Scientist: The target is an HPt domain-containing protein from Rhodobacterales.

Target sequence: MIDWTRVEELRDEIGADCFDEVVNLFLAEAGDVVTRLRDNPDVSRLAVDLHFLKGGVLNLGFVAVSHLCTEGESLASSGQGDRFDITALVTTYEQSRLAFLTEYQSRLAVRASAG

Starting minibinder: NEAREELAELWEELREAMEEAREEEEEAEPDPDPDGAAEFERIELMYYLIFFFYRRIMKGPASERALRILIRLIRRLLRRIRRFRRQ

The predicted pose of the binder on its target:
Amino acid sequence: MIDWTRVEELRDEIGADCFDEVVNLFLAEAGDVVTRLRDNPDVSRLAVDLHFLKGGVLNLGFVAVSHLCTEGESLASSGQGDRFDITALVTTYEQSRLAFLTEYQSRLAVRASAG
Amino acid sequence: NEAREELAELWEELREAMEEAREEEEEAEPDPDPDGAAEFERIELMYYLIFFFYRRIMKGPASERALRILIRLIRRLLRRIRRFRRQ
């Protein structure tokens, strides 16, 4: 579900001291994008929104979400954006967010306490 | 305020630097350097993270700490892009 190797790389690049705040702000923004796609879908913006979301969620290792975004980009590029399963995207994003938040602190706490 | 003005200037500088780096990669002869391709991909991932962060901050009030974190991240990525392009 989550590529924790990417999460660790991101933490190392950002710095552990600010990682929590970056994660919180990122999840807030990604959530707004997903909510907009669910509540006010606009096929003309779909490819751009999915490309943006894909790039962002890969930083947190949301591999399943990124695969759906790639699929949706392909559909939108071929004029079939109305066939993209937005419900599957929303469901998968929420599952990934919960899985990330459930394990995130324990994974980073274990690494921080090594010693 | 001054932190938001500095952020806006750095964001434009980052966006321009990223566009130039992308154009150079697209215009280069097809000569894939695995280390160079991997570094450019990591630069792009960090760029999108910063873009998410920037959009969140620009939507409303942001703490001074959040602004300072974003400014620091942008400056680090700019240095990383400049180092990458010198190769």

Colleague: None of these binders has been made or tested, so every structure and binding effect is a prediction.

Scientist: The first candidate edits the binder's second helix: Y to F at position 48 and F to E at 52. Y48 hydrogen-bonds to target H51, and binder F52 nestles among target F26, F52 and L53.

Colleague: Predicted affinity falls sharply, and no reliable placement emerges. Burying a charge among hydrophobic residues is probably costly, though the lost hydroxyl may also matter.

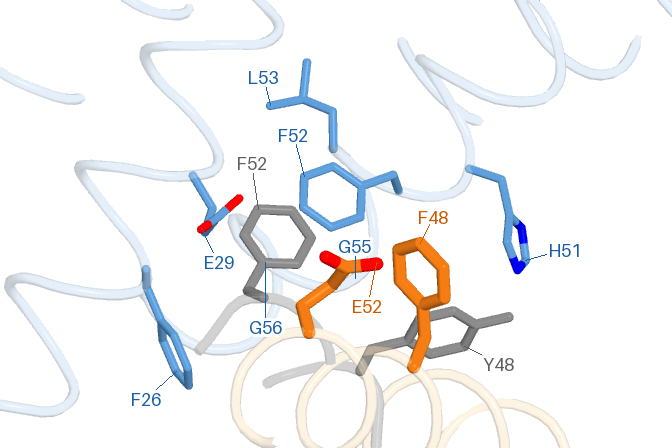
Y48F and F52E near target F26, H51 and F52, with old side chains gray, new ones orange and target residues blue. Here and below, any dashes link polar atoms that lie close in one sampled model; the text goes by what most predictions agree on, which may be fewer bonds.

Scientist: What about L to E at 45, K to Y at 59 and R to Y at 65? L45 touches target L58, while K59 and R65 pair with target carboxylates.

Colleague: That comes out behind in the prediction, with the binding position uncertain. Giving up hydrophobic packing and salt bridges together could explain it.

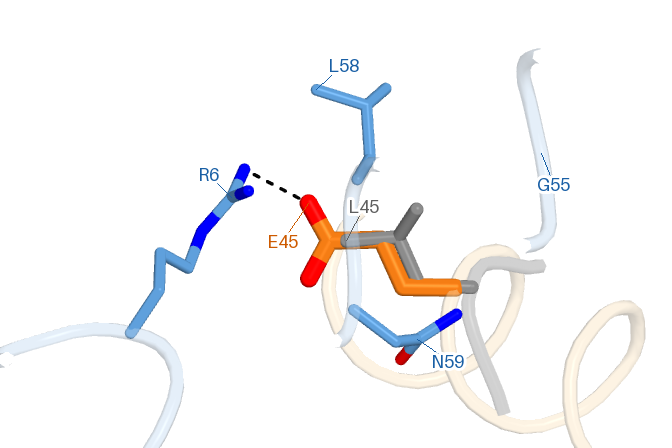
L45E beside target G55, L58 and N59.

Scientist: Try F to L at 52, R to H at 56 and S to N at 63. R56 forms salt bridges with target E29 and D32; S63, in a loop, grazes target E21.

Colleague: Predicted affinity is lower. L52 retains only target F26 and F52, and H56 loses the bridges. Leucine probably underfills the space the ring occupied.

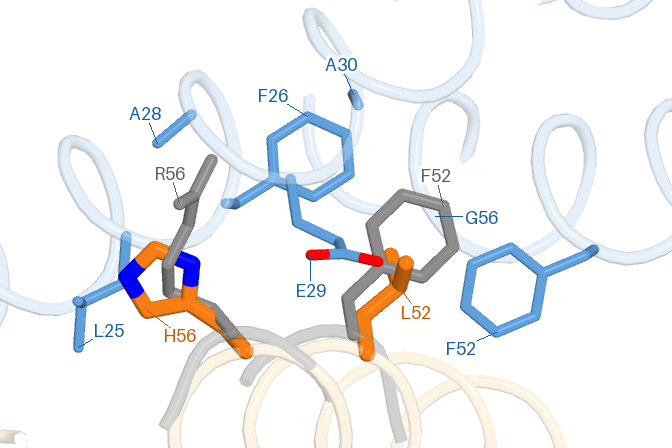
F52L and R56H near target F26, E29 and F52.

Scientist: And M to R at 46, with I to R at 71? M46 rests on target E13; I71, in the third helix, has no stable contact.

Colleague: The calculation strongly favors this pair, which becomes the baseline. R46 packs against target L10, forms a salt bridge with E13 and hydrogen-bonds to N59. Arginine's long stem and charged tip seem suited to this mixed surface. R71 stays off the target, though its effect isn't isolated.

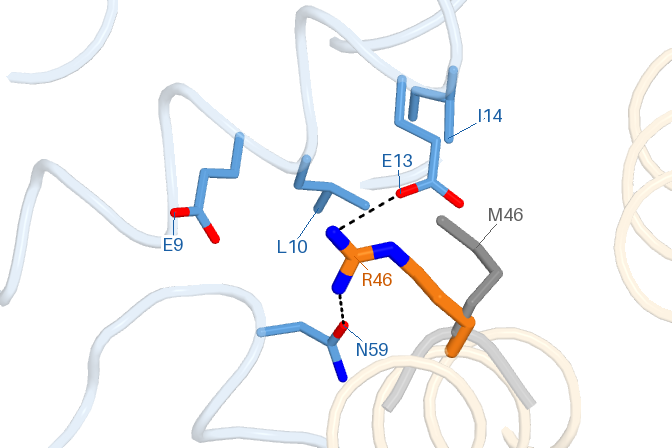
M46R among target L10, E13 and N59.

Scientist: Next come E to S at 41, F to Q at 52, R to M at 56 and R to L at 80. E41 pairs with target R6 and R80 with target E13; 52 and 56 hold their original contacts around E29.

Colleague: Predicted affinity drops steeply, and the binder finds no dependable position. A polar group replaces the central ring while salt bridges disappear, so blame is hard to assign.

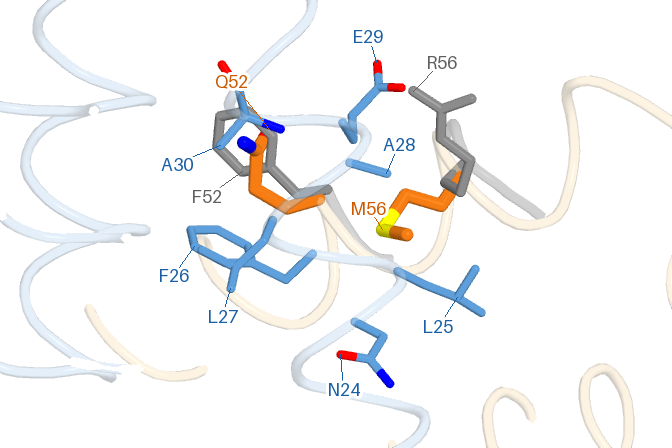
R56M and F52Q, overlaid on the earlier design's pose, near target L25, F26 and E29.

Scientist: Suppose we take E to D at 41, K to R at 59 and L to Y at 73. E41 reaches target R6, K59 bridges target E29 and D32, and L73 touches target I14.

Colleague: The calculation disfavors it. Y73 still meets I14, but R59 bridges only E29, and D41 loses R6, perhaps because aspartate is too short.

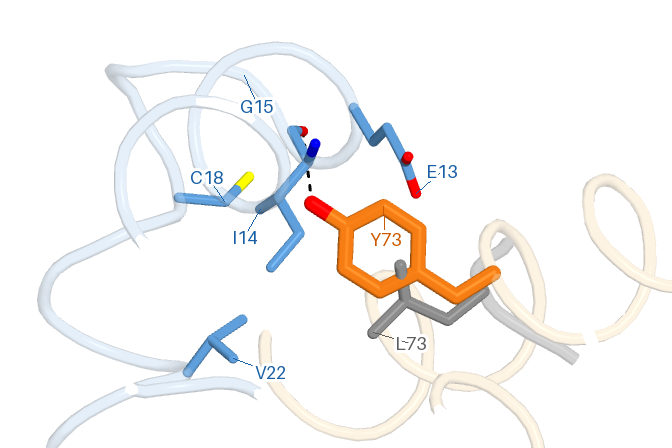
L73Y near target I14 and C18.

Scientist: What if those edits at 41 and 59 come instead with F to Y at 84, a position without steady target contact?

Colleague: It also comes out behind in the prediction. R59 keeps both bridges and Y84 stays clear, but D41 again misses target R6, making it the leading suspect.

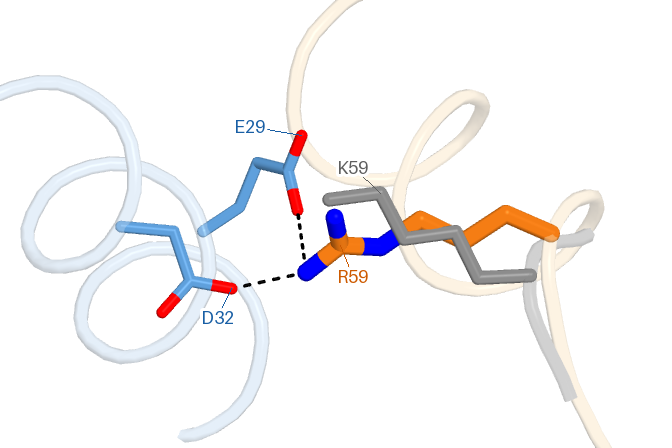
K59R with target E29 and D32.

Scientist: Consider A to R at 8, E to N at 19, F to Y at 51 and A to S at 66. The first two sit away from the target in helix one, F51 touches target F52, and A66 brushes target E21.

Colleague: These are predicted to boost binding, and all join the baseline. Y51 preserves the aromatic contact, and S66 hydrogen-bonds to E21. That bond is a plausible contributor, though the edits aren't separated.

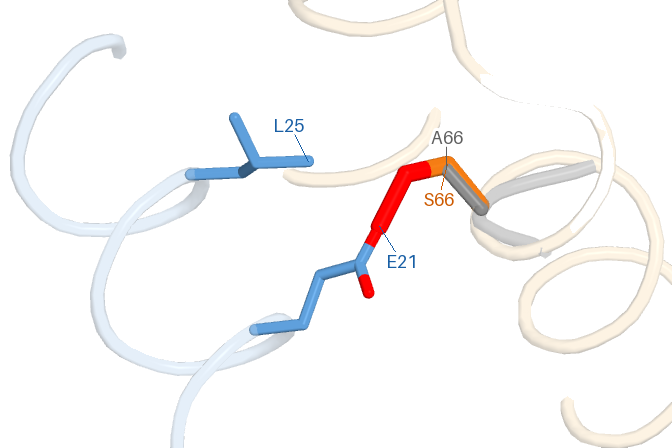
A66S near target E21 and L25.

Scientist: How about F to H at 52, R to W at 55, R to H at 56 and L to I at 73? F52 fills the hydrophobic patch, both arginines bridge target E29, and L73 meets target I14.

Colleague: Predicted affinity is far lower. H52 gains a backbone hydrogen bond but loses target A30 and L53; W55 and H56 make no salt bridges, while I73 keeps I14. The patch seems to prefer a nonpolar ring.

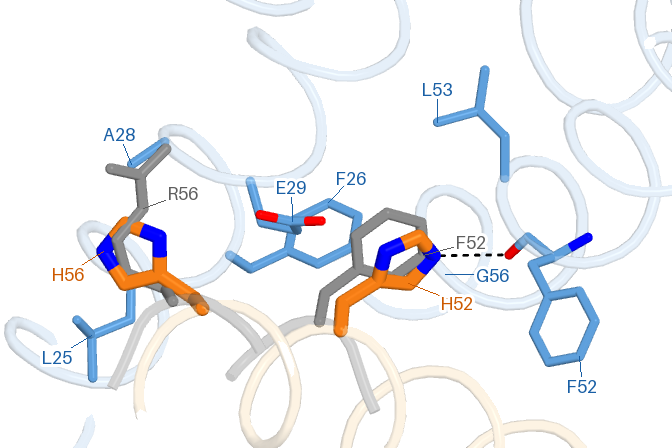
F52H and R56H near target F26, E29 and L53.

Scientist: Now Y to D at 48 and Y to K at 51. Both rings contact target F52, and Y48 also engages target H51 and G55.

Colleague: This is predicted to diminish binding greatly. K51 still touches F52, but D48 keeps only G55. A short acid probably cannot cover the surface that tyrosine does.

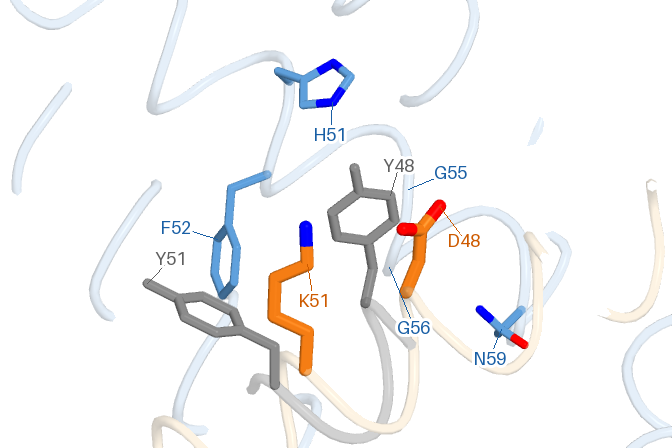
Y48D and Y51K beside target H51, F52 and G55.

Scientist: Take Y to D at 48 with R to L at 46 and R to F at 56. R46 links target L10, E13 and N59, and R56 spans target L25 to D32.

Colleague: It lands far behind in the prediction. D48 again loses target H51, L46 merely packs on E13, and F56 retains only packing against L25 and E29. The combined losses likely add up.

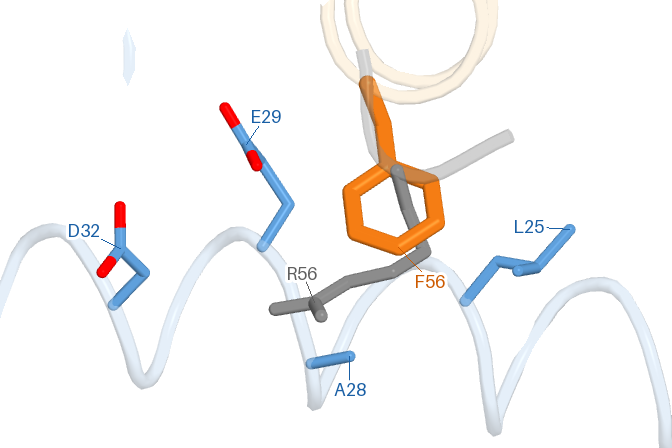
R56F near target L25, E29 and D32.

Scientist: Another has L to R at 45, F to V at 52, F to S at 53 and L to W at 73. All make hydrophobic contacts, with F53 lying on target V22 and L25.

Colleague: The calculation heavily disfavors it and gives no trustworthy arrangement. Shrinking both neighboring rings so much plausibly hollows out the interface.

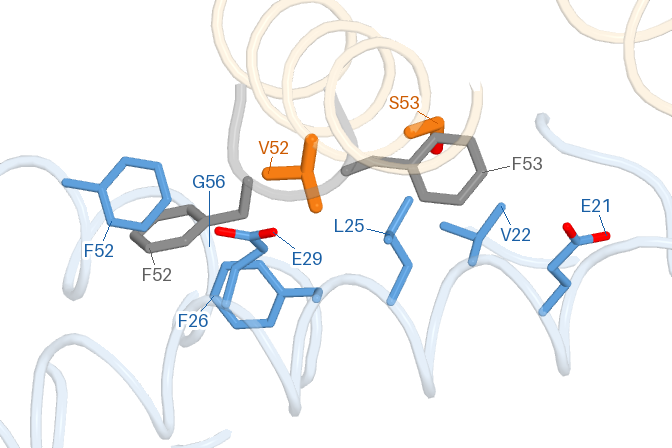
F52V and F53S near target V22, L25 and F26.

Scientist: What of F to L at 53, R to A at 55 and R to H at 65? F53 covers target V22 and L25. R55 bridges target E29 but lies near target R36, and R65 starts out paired with target E21.

Colleague: Predicted affinity rises, making this the baseline. L53 adds target F26, A55 still touches E29, and H65 only skims D17 and E21. Better leucine fit or less repulsion from R36 may outweigh the lost bridges.

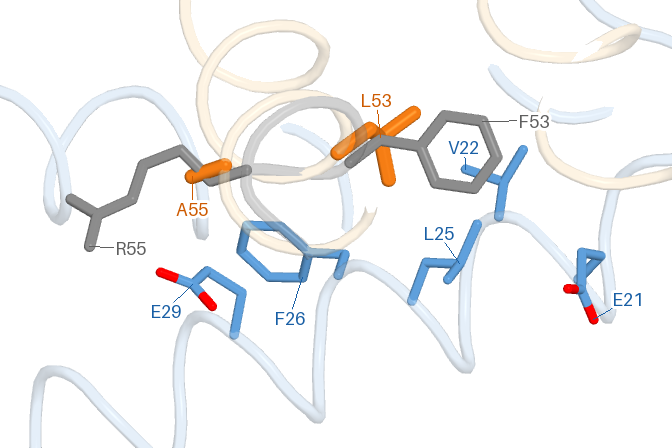
F53L and R55A near target V22, F26 and E29.

Scientist: Then R to I at 46, L to V at 49 and K to R at 59? R46 bonds to target E13 and N59, L49 touches target L10, V22, F26 and N59, and K59 bridges target E29.

Colleague: Predicted affinity falls a long way. R59 keeps its bridge, but I46 cannot make those bonds and V49 misses V22 and F26. Both positions appear to need reach.

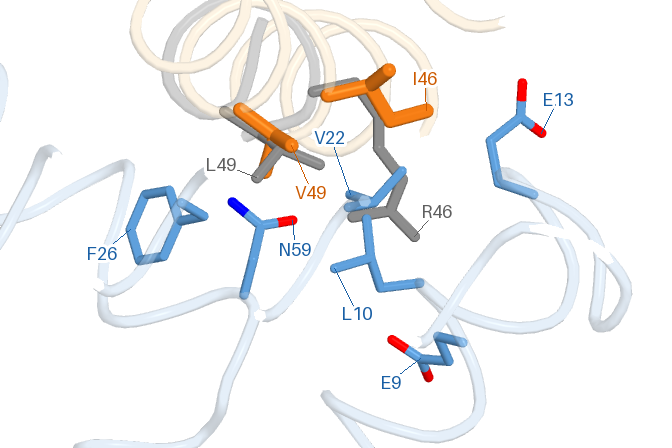
L49V and R46I near target E13, V22 and F26.

Scientist: Try Y to F at 47, R to Y at 56 and L to I at 78. Y47 grazes target F52, R56 bridges target E29 and D32, and L78 has no lasting contact.

Colleague: Predicted affinity is about level, so the baseline stays. F47 and I78 lack steady contacts. Y56 loses the bridges yet packs against target L25, A28 and E29, suggesting that coverage matters more here than charge.

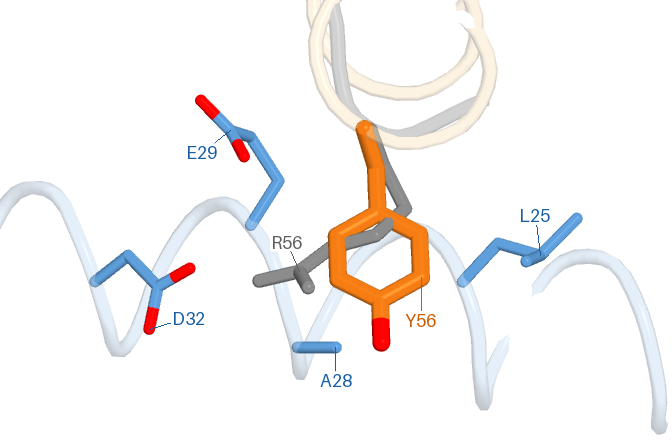
R56Y beside target L25, A28, E29 and D32.

Scientist: And R to E at 15, K to R at 59 and R to K at 72? R15 is off the interface, K59 pairs with target E29, and R72 brushes target I14 and C18.

Colleague: The prediction hardly moves, and the baseline holds. R59 adds a bridge to target D32 without evident benefit, while the other contacts stay as they were.

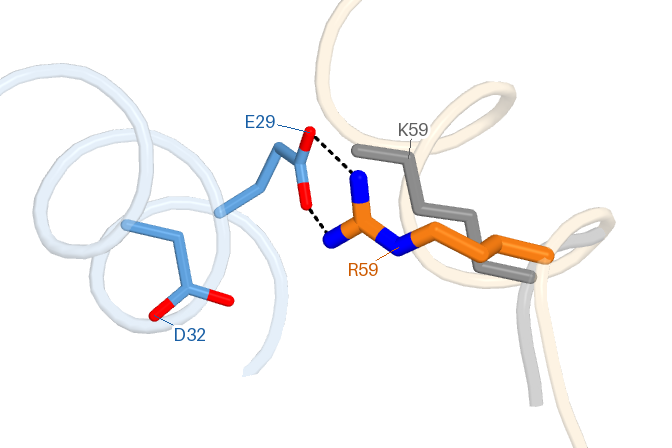
K59R facing target E29 and D32.

Scientist: Consider Y to H at 48, L to Y at 49, I to V at 57 and K to R at 59. Y48 hydrogen-bonds to target H51, L49 sits against target V22 and F26, I57 touches target L25, and K59 bridges target E29.

Colleague: Predicted affinity is lower. H48 loses the hydrogen bond, V57 scarcely reaches L25, and R59 keeps its bridge. Y49 adds target L60, but binder F52 loses target G56, perhaps from crowding.

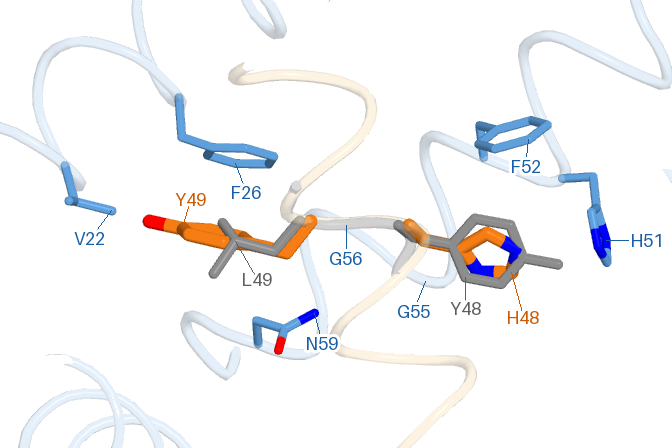
L49Y and Y48H near target F26, H51 and N59.

Scientist: Which design is best overall?

Colleague: The baseline carrying R8, N19, R46, Y51, L53, A55, H65, S66 and R71, which comes out far ahead of the start in the prediction.

Final sequence: NEAREELRELWEELREAMNEAREEEEEAEPDPDPDGAAEFERIELRYYLIYFLYARIMKGPASEHSLRILRRLIRRLLRRIRRFRRQ

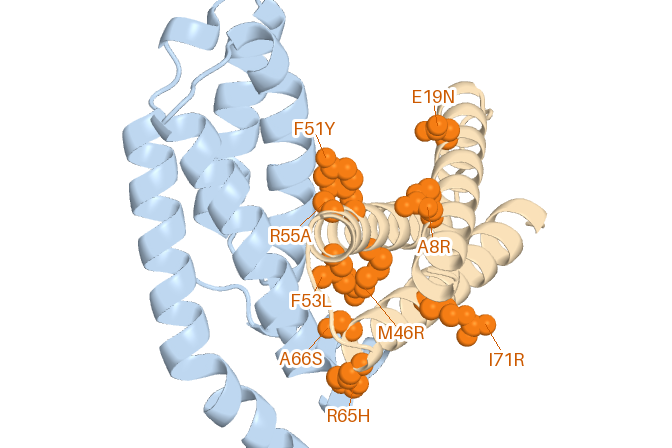
The final complex, with the target pale blue, the binder pale orange and changed side chains as orange spheres.

Scientist: So what does this target want?

Colleague: With the caution that edits came in groups, the predictions favor a hydrophobic center on the binder's second helix: phenylalanine at 52 and leucines at 49 and 53 around target F26, leucine at 45, and tyrosine at 48 against target H51. Around it, they favor arginine at 46 for target E13 and N59, glutamate at 41 for target R6, and serine at 66 for target E21. Position 56 appears to accept arginine or tyrosine, 59 lysine or arginine, and 55 a small residue. They disfavor shortening 41, 46 or 49, putting an acid at 48, and making 52 smaller or polar.